Student: A tryptophan stands out on a helix of our target, the acyl carrier protein from Adhaeribacter. How does the nanobody meet it?

The target is: MRPKKVLLNEKSVYNRIKTEWQISEEFPQLKKMPLKKLGVSALEINWLLNTMEGEYQCNIVENNVSLGMPLEDFVHIIMQANGQ

The starting nanobody is: QVQLVESGGGSVQAGGSLRLSCAASGNTSSILVMGWFRQGPGKEREGVASINTDRGNTYYTDSVKGRFTISQDNAKNTIYLQMNSLKPEDTAMYFCAGLARDRRARSGSRGADYWGRGTQVTVSS

Here is the predicted structure of the unmutated complex.
């Protein structure tokens, strides 16, 4: 039996990422930034994806994430794993 | 309360291979993700590879995909980095690193909560 969860939407995913990665930059500038320019490590990506997969009961484990991709593409991968 | 100890560094010719090990001790159940950072001469420290200790899923930085493989021992206290097809630009101090399950109160060096002392890898042409 899965726990009750808040439906994932793009805004909530961006807010969670900003919180976990301690990003204070404005939203429009943020979404075009490559992950590596945000200073995000492979470890931090792994942590976030595993945590969100458990919270929202989605499957992101097999996705190939590139540190060169823009943040908006990373968010889209998460949204697609949740059926968005 | 977590100690990370690296081994396996050394010198190798370009095209060669090395295998790094990182043993975790202490409160190892608090670790969710382990992995490797590296810092080359005159460069910023960068995350190279990571593994989720519960699920085993991995992530790599682009420059090492297809050449480096991260893995873990079933005992879950040791991770490995198999480095194949080494290039001179892989020359760096390699640090084992870990992320805690509960990161709320954690702040420290960019990218990780726990750090090893590092092991030197030198790739000569």
């Amino acid at each position: 039996m899965r726990p009750k969860k808040v439906l994932l939407n793009e805004k909530s995913v961006y807010n969670r990422i900003k919180t976990e990665w301690q990003i204070s930059e404005e939203f429009p500038q943020l979404k075009k930034m490559p992950l590596k320019k945000l200073g995000v490590s492979a470890l931090e990506i792994n942590w976030l994806l595993n945590t969100m997969e458990g919270e929202y009961q989605c499957n992101i484990v097999e996705n190939n994430v590139s540190l060169g991709m823009p943040l908006e593409d990373f968010v889209h991968i998460i949204m697609q794993a949740n059926g968005q | 309360q977590v100690q990370l100890v690296e081994s396996g560094g050394g010198s190798v010719q370009a095209g060669g291979s090395l295998r790094l090990s990182c043993a975790a001790s202490g409160n190892t159940s608090s670790i969710l993700v382990m992995g490797w950072f590296r810092q080359g001469p005159g460069k910023e420290r960068e995350g190279v590879a990571s593994i989720n200790t519960d699920r085993g899923n991995t992530y790599y930085t682009d420059s090492v995909k297809g050449r480096f493989t991260i893995s873990q021992d079933n005992a879950k206290n040791t991770i490995y980095l198999q480095m194949n097809s080494l290039k001179p630009e892989d020359t760096a101090m390699y640090f084992c690193a870990g992320l805690a399950r509960d990161r709320r109160a954690r702040s420290g060096s960019r990218g990780a909560d726990y750090w090893g002392r590092g092991t030197q890898v030198t790739v000569s042409s």

Tutor: Numbering each chain sequentially, that is target W47, and binder residues L32, V33, L99 and R103 gather around it. The binder's CDR2 loop hydrogen-bonds to target N46 and N50, while its R55 and R110 form salt bridges with target E53 and E44. Every structure and effect on binding here comes from computation, not experiment.

Student: Does replacing the binder's V with S at position 33 weaken the interaction?

Tutor: Yes, it is predicted to. In CDR1, V33 rests against target L43, N46 and W47, and with serine the binder has no reliable placement. A small polar side chain probably covers that largely hydrophobic patch poorly.

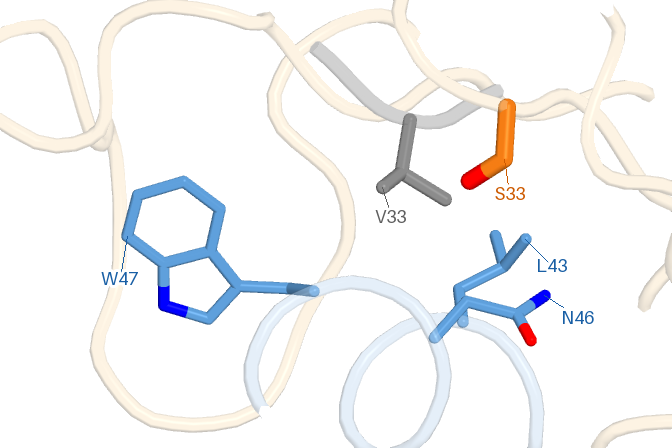
V to S at position 33, with the old side chain gray, the new one orange, and target L43, N46 and W47 blue. Each close-up shows one of several predicted models, with close polar atoms joined by dashes; the text follows the consensus of the predictions, so the two can differ.

Student: How would G to F at position 35 change the interaction?

Tutor: It would be expected to weaken it. This CDR1 glycine only grazes target L43, and the new design's pose is uncertain. There may be no room for a ring.

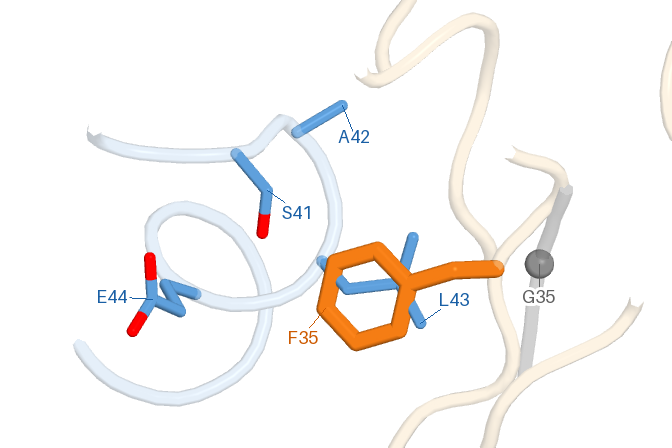
G to F at position 35, overlaid on the earlier pose near target S41, A42, L43 and E44.

Student: Would R to P at position 101, with R to I at 106, bind better or worse than the start?

Tutor: Worse, by prediction. These CDR3 arginines lightly touch target W47 and Q22 respectively, and no dependable pose emerges without them. Proline might distort the loop, but either replacement could be responsible.

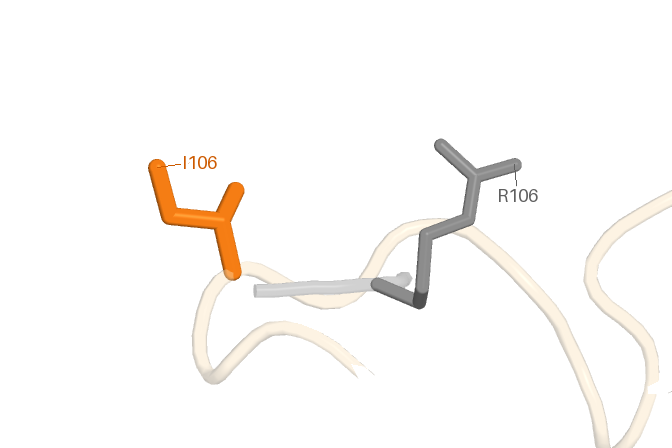
R to I at position 106, overlaid on the earlier pose, with no target residue close enough to show.

Student: Does L to G at position 99, with R to Y at 106, weaken the interaction?

Tutor: Yes, modelled binding weakens, so the start remains the current lead. In CDR3, L99 lies against target L43 and W47, which glycine has no side chain to cover. That may matter, though the new pose is uncertain and neither replacement is isolated.

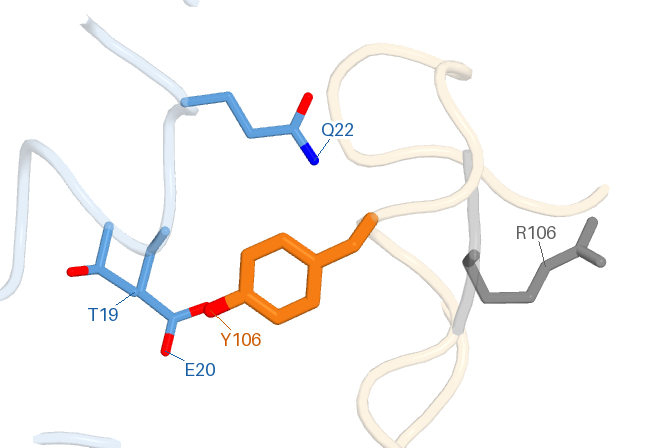
R to Y at position 106, overlaid on the earlier pose near target T19, E20 and Q22.

Student: How would I to T at position 51, with R to K at 106, change things?

Tutor: They would strengthen predicted binding, and both carry forward. In CDR2, either residue at 51 merely brushes target N46, while binder K106 loses arginine's faint touch on target Q22. The contacts don't explain the gain.

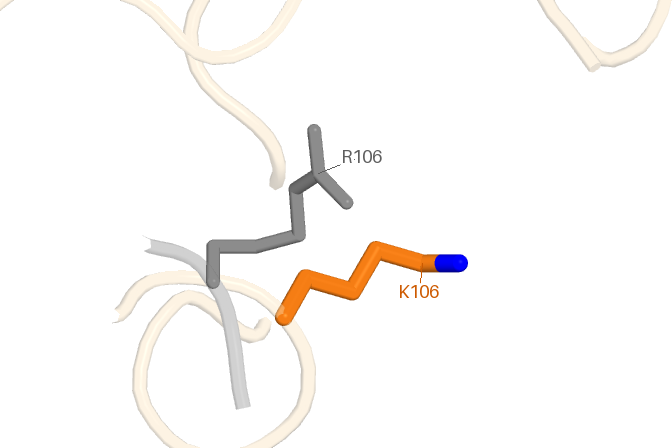
R to K at position 106, with no target residue close enough to show.

Student: Would Y to W at position 59 bind better or worse than the current lead?

Tutor: Worse, in the prediction. In the lead's CDR2, Y59 sits against target A42, I45 and V65. Tryptophan keeps A42 but trades the others for L67, and binder K65 loses its hydrogen bond to the target's V65 backbone. The larger ring seems to fit this hydrophobic surface less well.

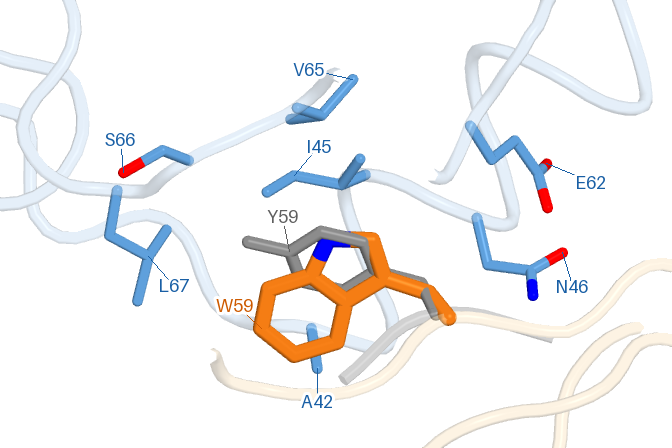
Y to W at position 59, among target residues including A42, I45, V65 and L67.

Student: Does T to R at position 58 weaken the interaction?

Tutor: No, the modelled interaction tightens greatly, making this the current lead. Binder T58 hardly meets target N46 and E62, whereas R58 hydrogen-bonds to E62 through its own backbone. Nearby in CDR2, N52 and D54 gain hydrogen bonds to target N46 and N50. The benefit may come from how the loop settles, more than from arginine's charge.

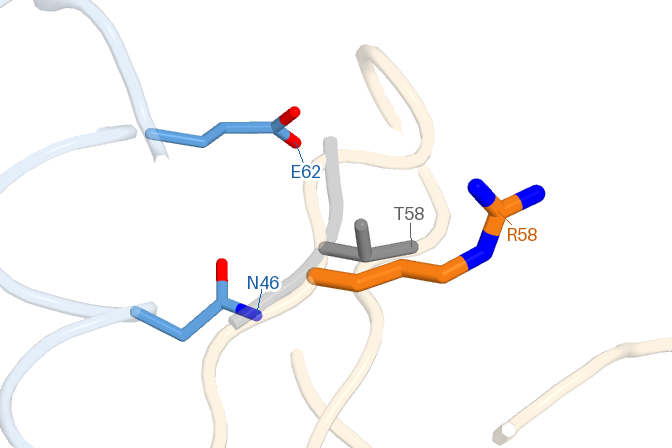
T to R at position 58, beside target N46 and E62.

Student: How would A to V at position 100 change the interaction?

Tutor: It would weaken it sharply, as modelled. Either residue's backbone hydrogen-bonds from CDR3 to target W47. Elsewhere, binder R55 loses a bond to target N59, while binder S50 and D62 gain contacts. These shifts don't account for so large a drop.

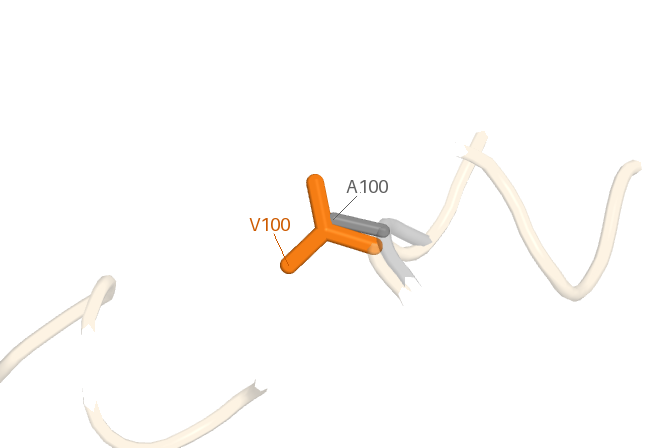
A to V at position 100, with no target residue near enough to draw.

Student: Would N to K at position 57 bind better or worse?

Tutor: Far better, by prediction, and it becomes the current lead. Binder K57 keeps asparagine's backbone bond to target N46 and its contact with E62. It adds packing and a salt bridge with target E53, plus hydrogen bonds to N59 and the I60 backbone. Lysine's flexible chain and positive tip appear well matched to this acidic, oxygen-rich patch.

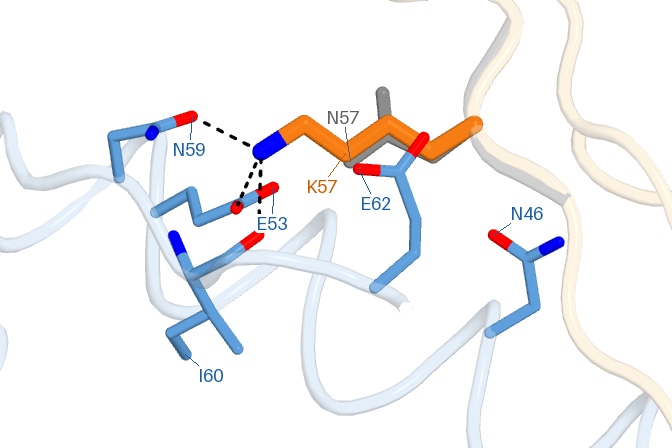
N to K at position 57, with target N46, E53, N59, I60 and E62.

Student: Does G to L at position 35, with N to R at 52, weaken the interaction?

Tutor: Yes, predicted binding falls steeply. Binder N52 nestles against target N46 and N50 and hydrogen-bonds to both, while binder G35 skims target L43. The new design cannot be placed reliably. Added bulk at either position could be the cause.

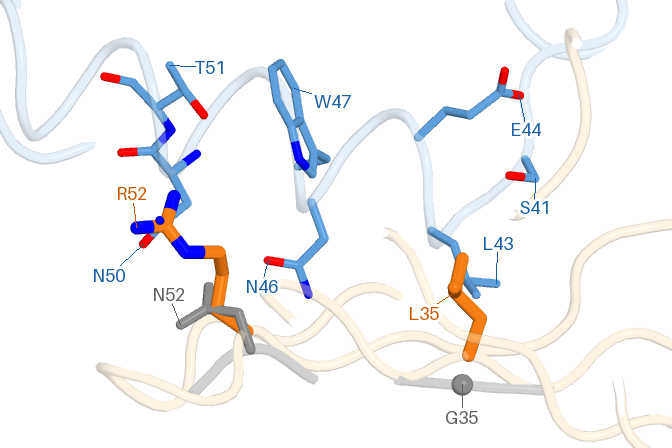
G to L at position 35 and N to R at 52, overlaid on the earlier pose near target L43, N46, W47 and N50.

Student: How would S to G at position 50 change the interaction?

Tutor: It would be expected to weaken it greatly. In CDR2, S50 fits against target L43 and N46 and hydrogen-bonds to N46 and the A42 backbone. Glycine retains only the bond from its own backbone to N46, suggesting that serine's little hydroxyl matters.

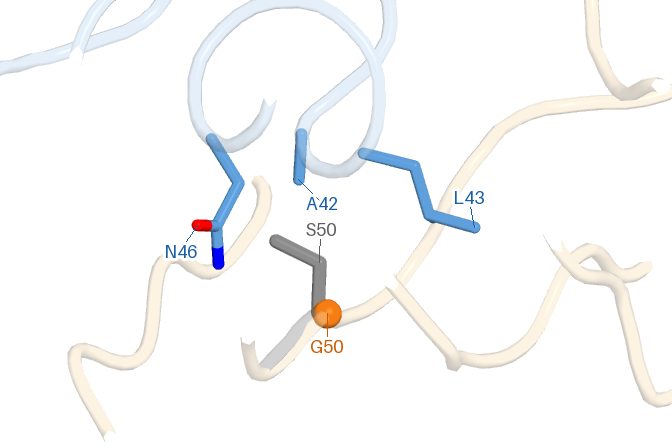
S to G at position 50, beside target A42, L43 and N46.

Student: Would L to F at position 32, with R to Q at 110, bind better or worse?

Tutor: Far worse, as computed. Binder F32 keeps leucine's contact with target W47 and adds N50. Neutral Q110 in CDR3, however, loses the salt bridge to target E44 and the bonds to the W21 and L38 backbones, and some CDR2 contacts go too. Losing the charge is a plausible cause, but the ring could contribute.

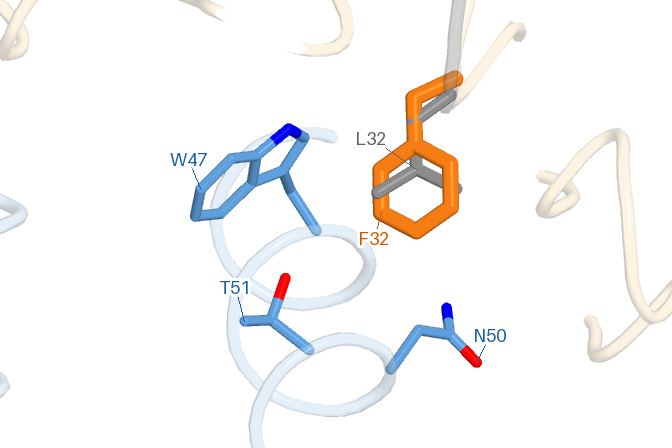
L to F at position 32, beside target W47, N50 and T51.

Student: Does going back from R to T at position 58 weaken the interaction?

Tutor: No, predicted binding is essentially unaffected, and R58 stays. In the current lead it only skims target N46 and E62, and threonine makes a backbone bond to E62. With binder K57 present, the arginine appears dispensable, so a replacement's value can depend on its neighbours.

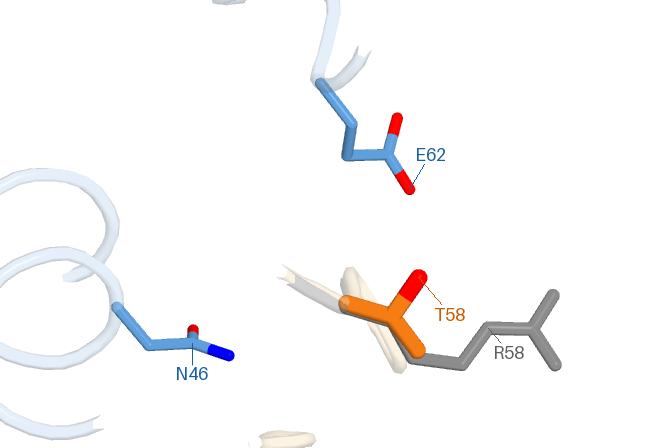
R to T at position 58, beside target N46 and E62.

Student: How would V to F at position 33 change the interaction?

Tutor: It would severely weaken modelled binding. Valine's fit against target L43, N46 and W47 gives way to an uncertain pose. Since serine also fares poorly, the position probably needs a side chain both hydrophobic and compact.

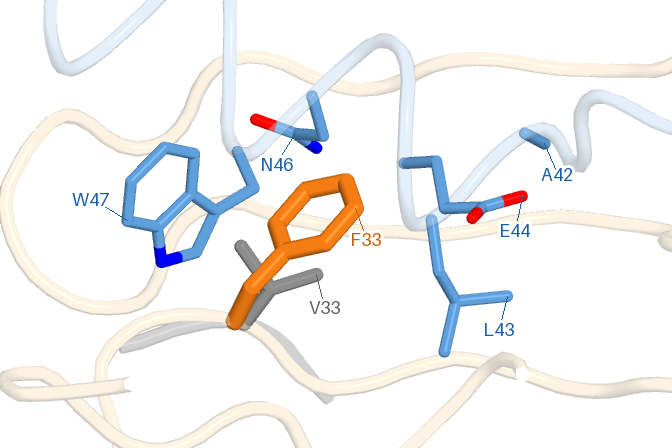
V to F at position 33, overlaid on the earlier pose near target L43, N46 and W47.

Student: Would K to R at position 57 bind better or worse?

Tutor: Far worse, the prediction says. Arginine keeps the backbone bond to target N46 and the salt bridge with E53, but loses the packing against E53 and E62 and the bonds to N59 and I60. Neighbouring CDR2 contacts slip too. Positive charge alone seems insufficient, perhaps because arginine's broad tip fits differently.

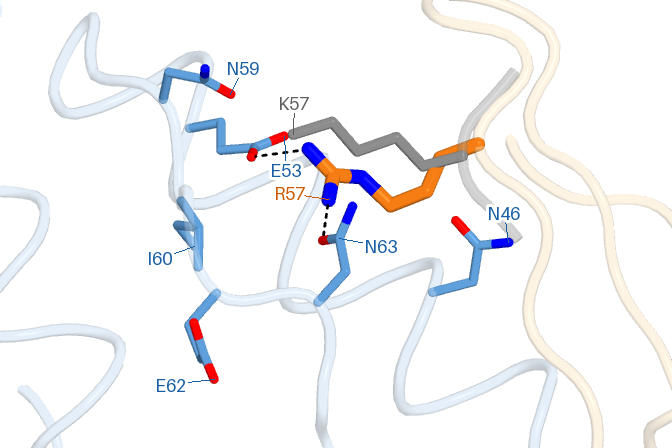
K to R at position 57, near target N46, E53, N59, I60 and E62.

Student: Does K to H at position 57 weaken the interaction?

Tutor: Yes, the computed interaction weakens. Histidine, shorter and mostly neutral, holds on to target N46 and E62 but misses E53, N59 and I60. Binder R55 picks up a salt bridge with target E53, which may soften the loss.

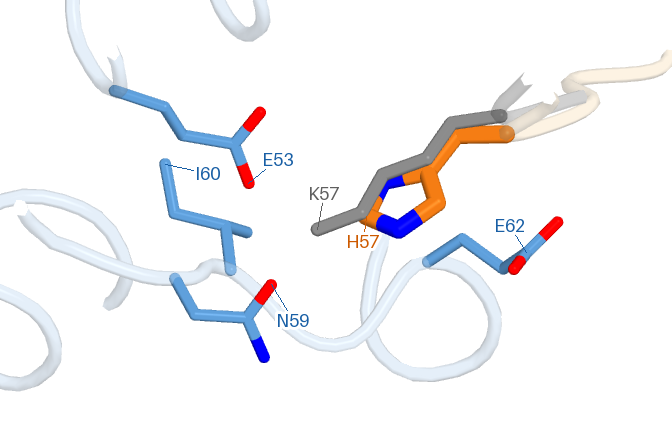
K to H at position 57, near target E53, N59, I60 and E62.

Student: How would R to K at position 58 change the interaction?

Tutor: It likely wouldn't, going by the prediction, so the current lead stands. Both residues make only glancing contact with target N46 and E62. New links from binder R55 to target E53 and binder G108 to target Q22 bring no clear benefit.

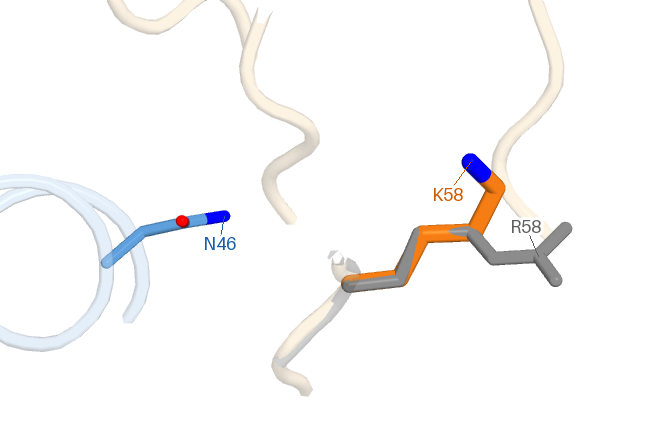
R to K at position 58, beside target N46.

Student: Would V to Y at position 33, with D to S at 54, bind better or worse?

Tutor: Far worse, as modelled. In the lead, binder V33 meets target L43, N46 and W47, and binder D54 hydrogen-bonds to target N50. The new design has no trustworthy pose. Crowding by tyrosine would echo the phenylalanine result, though serine's share is unknown.

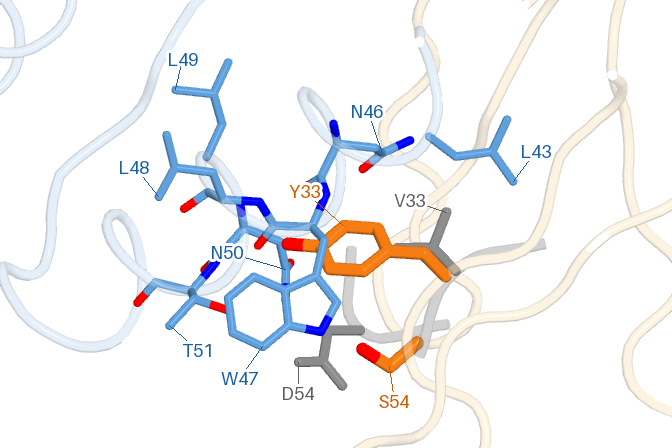
V to Y at position 33 and D to S at 54, overlaid on the earlier pose near target L43, N46, W47 and N50.

Student: Which design comes out best overall?

Tutor: The one combining I to T at position 51, N to K at 57, T to R at 58 and R to K at 106. It has a confidently modelled interface and is predicted to bind far better than the start.

Its sequence is: QVQLVESGGGSVQAGGSLRLSCAASGNTSSILVMGWFRQGPGKEREGVASTNTDRGKRYYTDSVKGRFTISQDNAKNTIYLQMNSLKPEDTAMYFCAGLARDRRAKSGSRGADYWGRGTQVTVSS

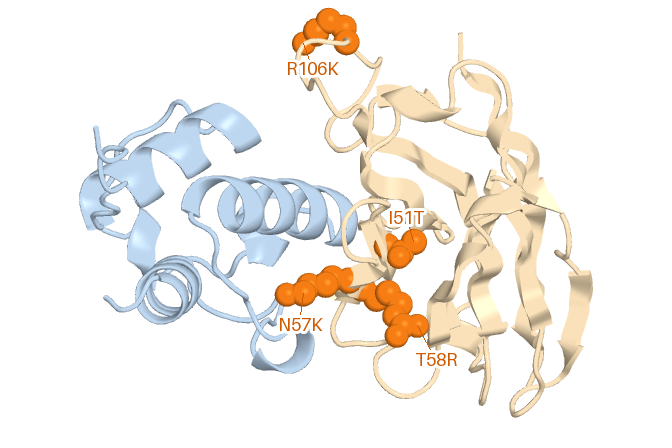
The whole final complex, with the target pale blue, the binder pale orange, and side chains that differ from the start as orange spheres.

Student: So what does this target want from a binder?

Tutor: The predictions favor hydrophobic cover over target L43 and W47, from a compact valine at binder position 33 alongside L32, F37 and L99. Around target N46 and N50, they favor small hydrogen-bonding side chains, most clearly binder S50, with N52 and D54 nearby. They favor lysine specifically at binder position 57, facing target E53, N59 and I60, and tyrosine over tryptophan at binder position 59. Binder R110, opposite target E44, looks worth keeping, though its effect is never isolated.

Binder position 58 accepts arginine, lysine or threonine once K57 is present. In the binder, the predictions argue against rings or serine at 33, bulk at 35, glycine at 50 and valine at 100, and against assuming that one positive side chain can stand in for another at 57.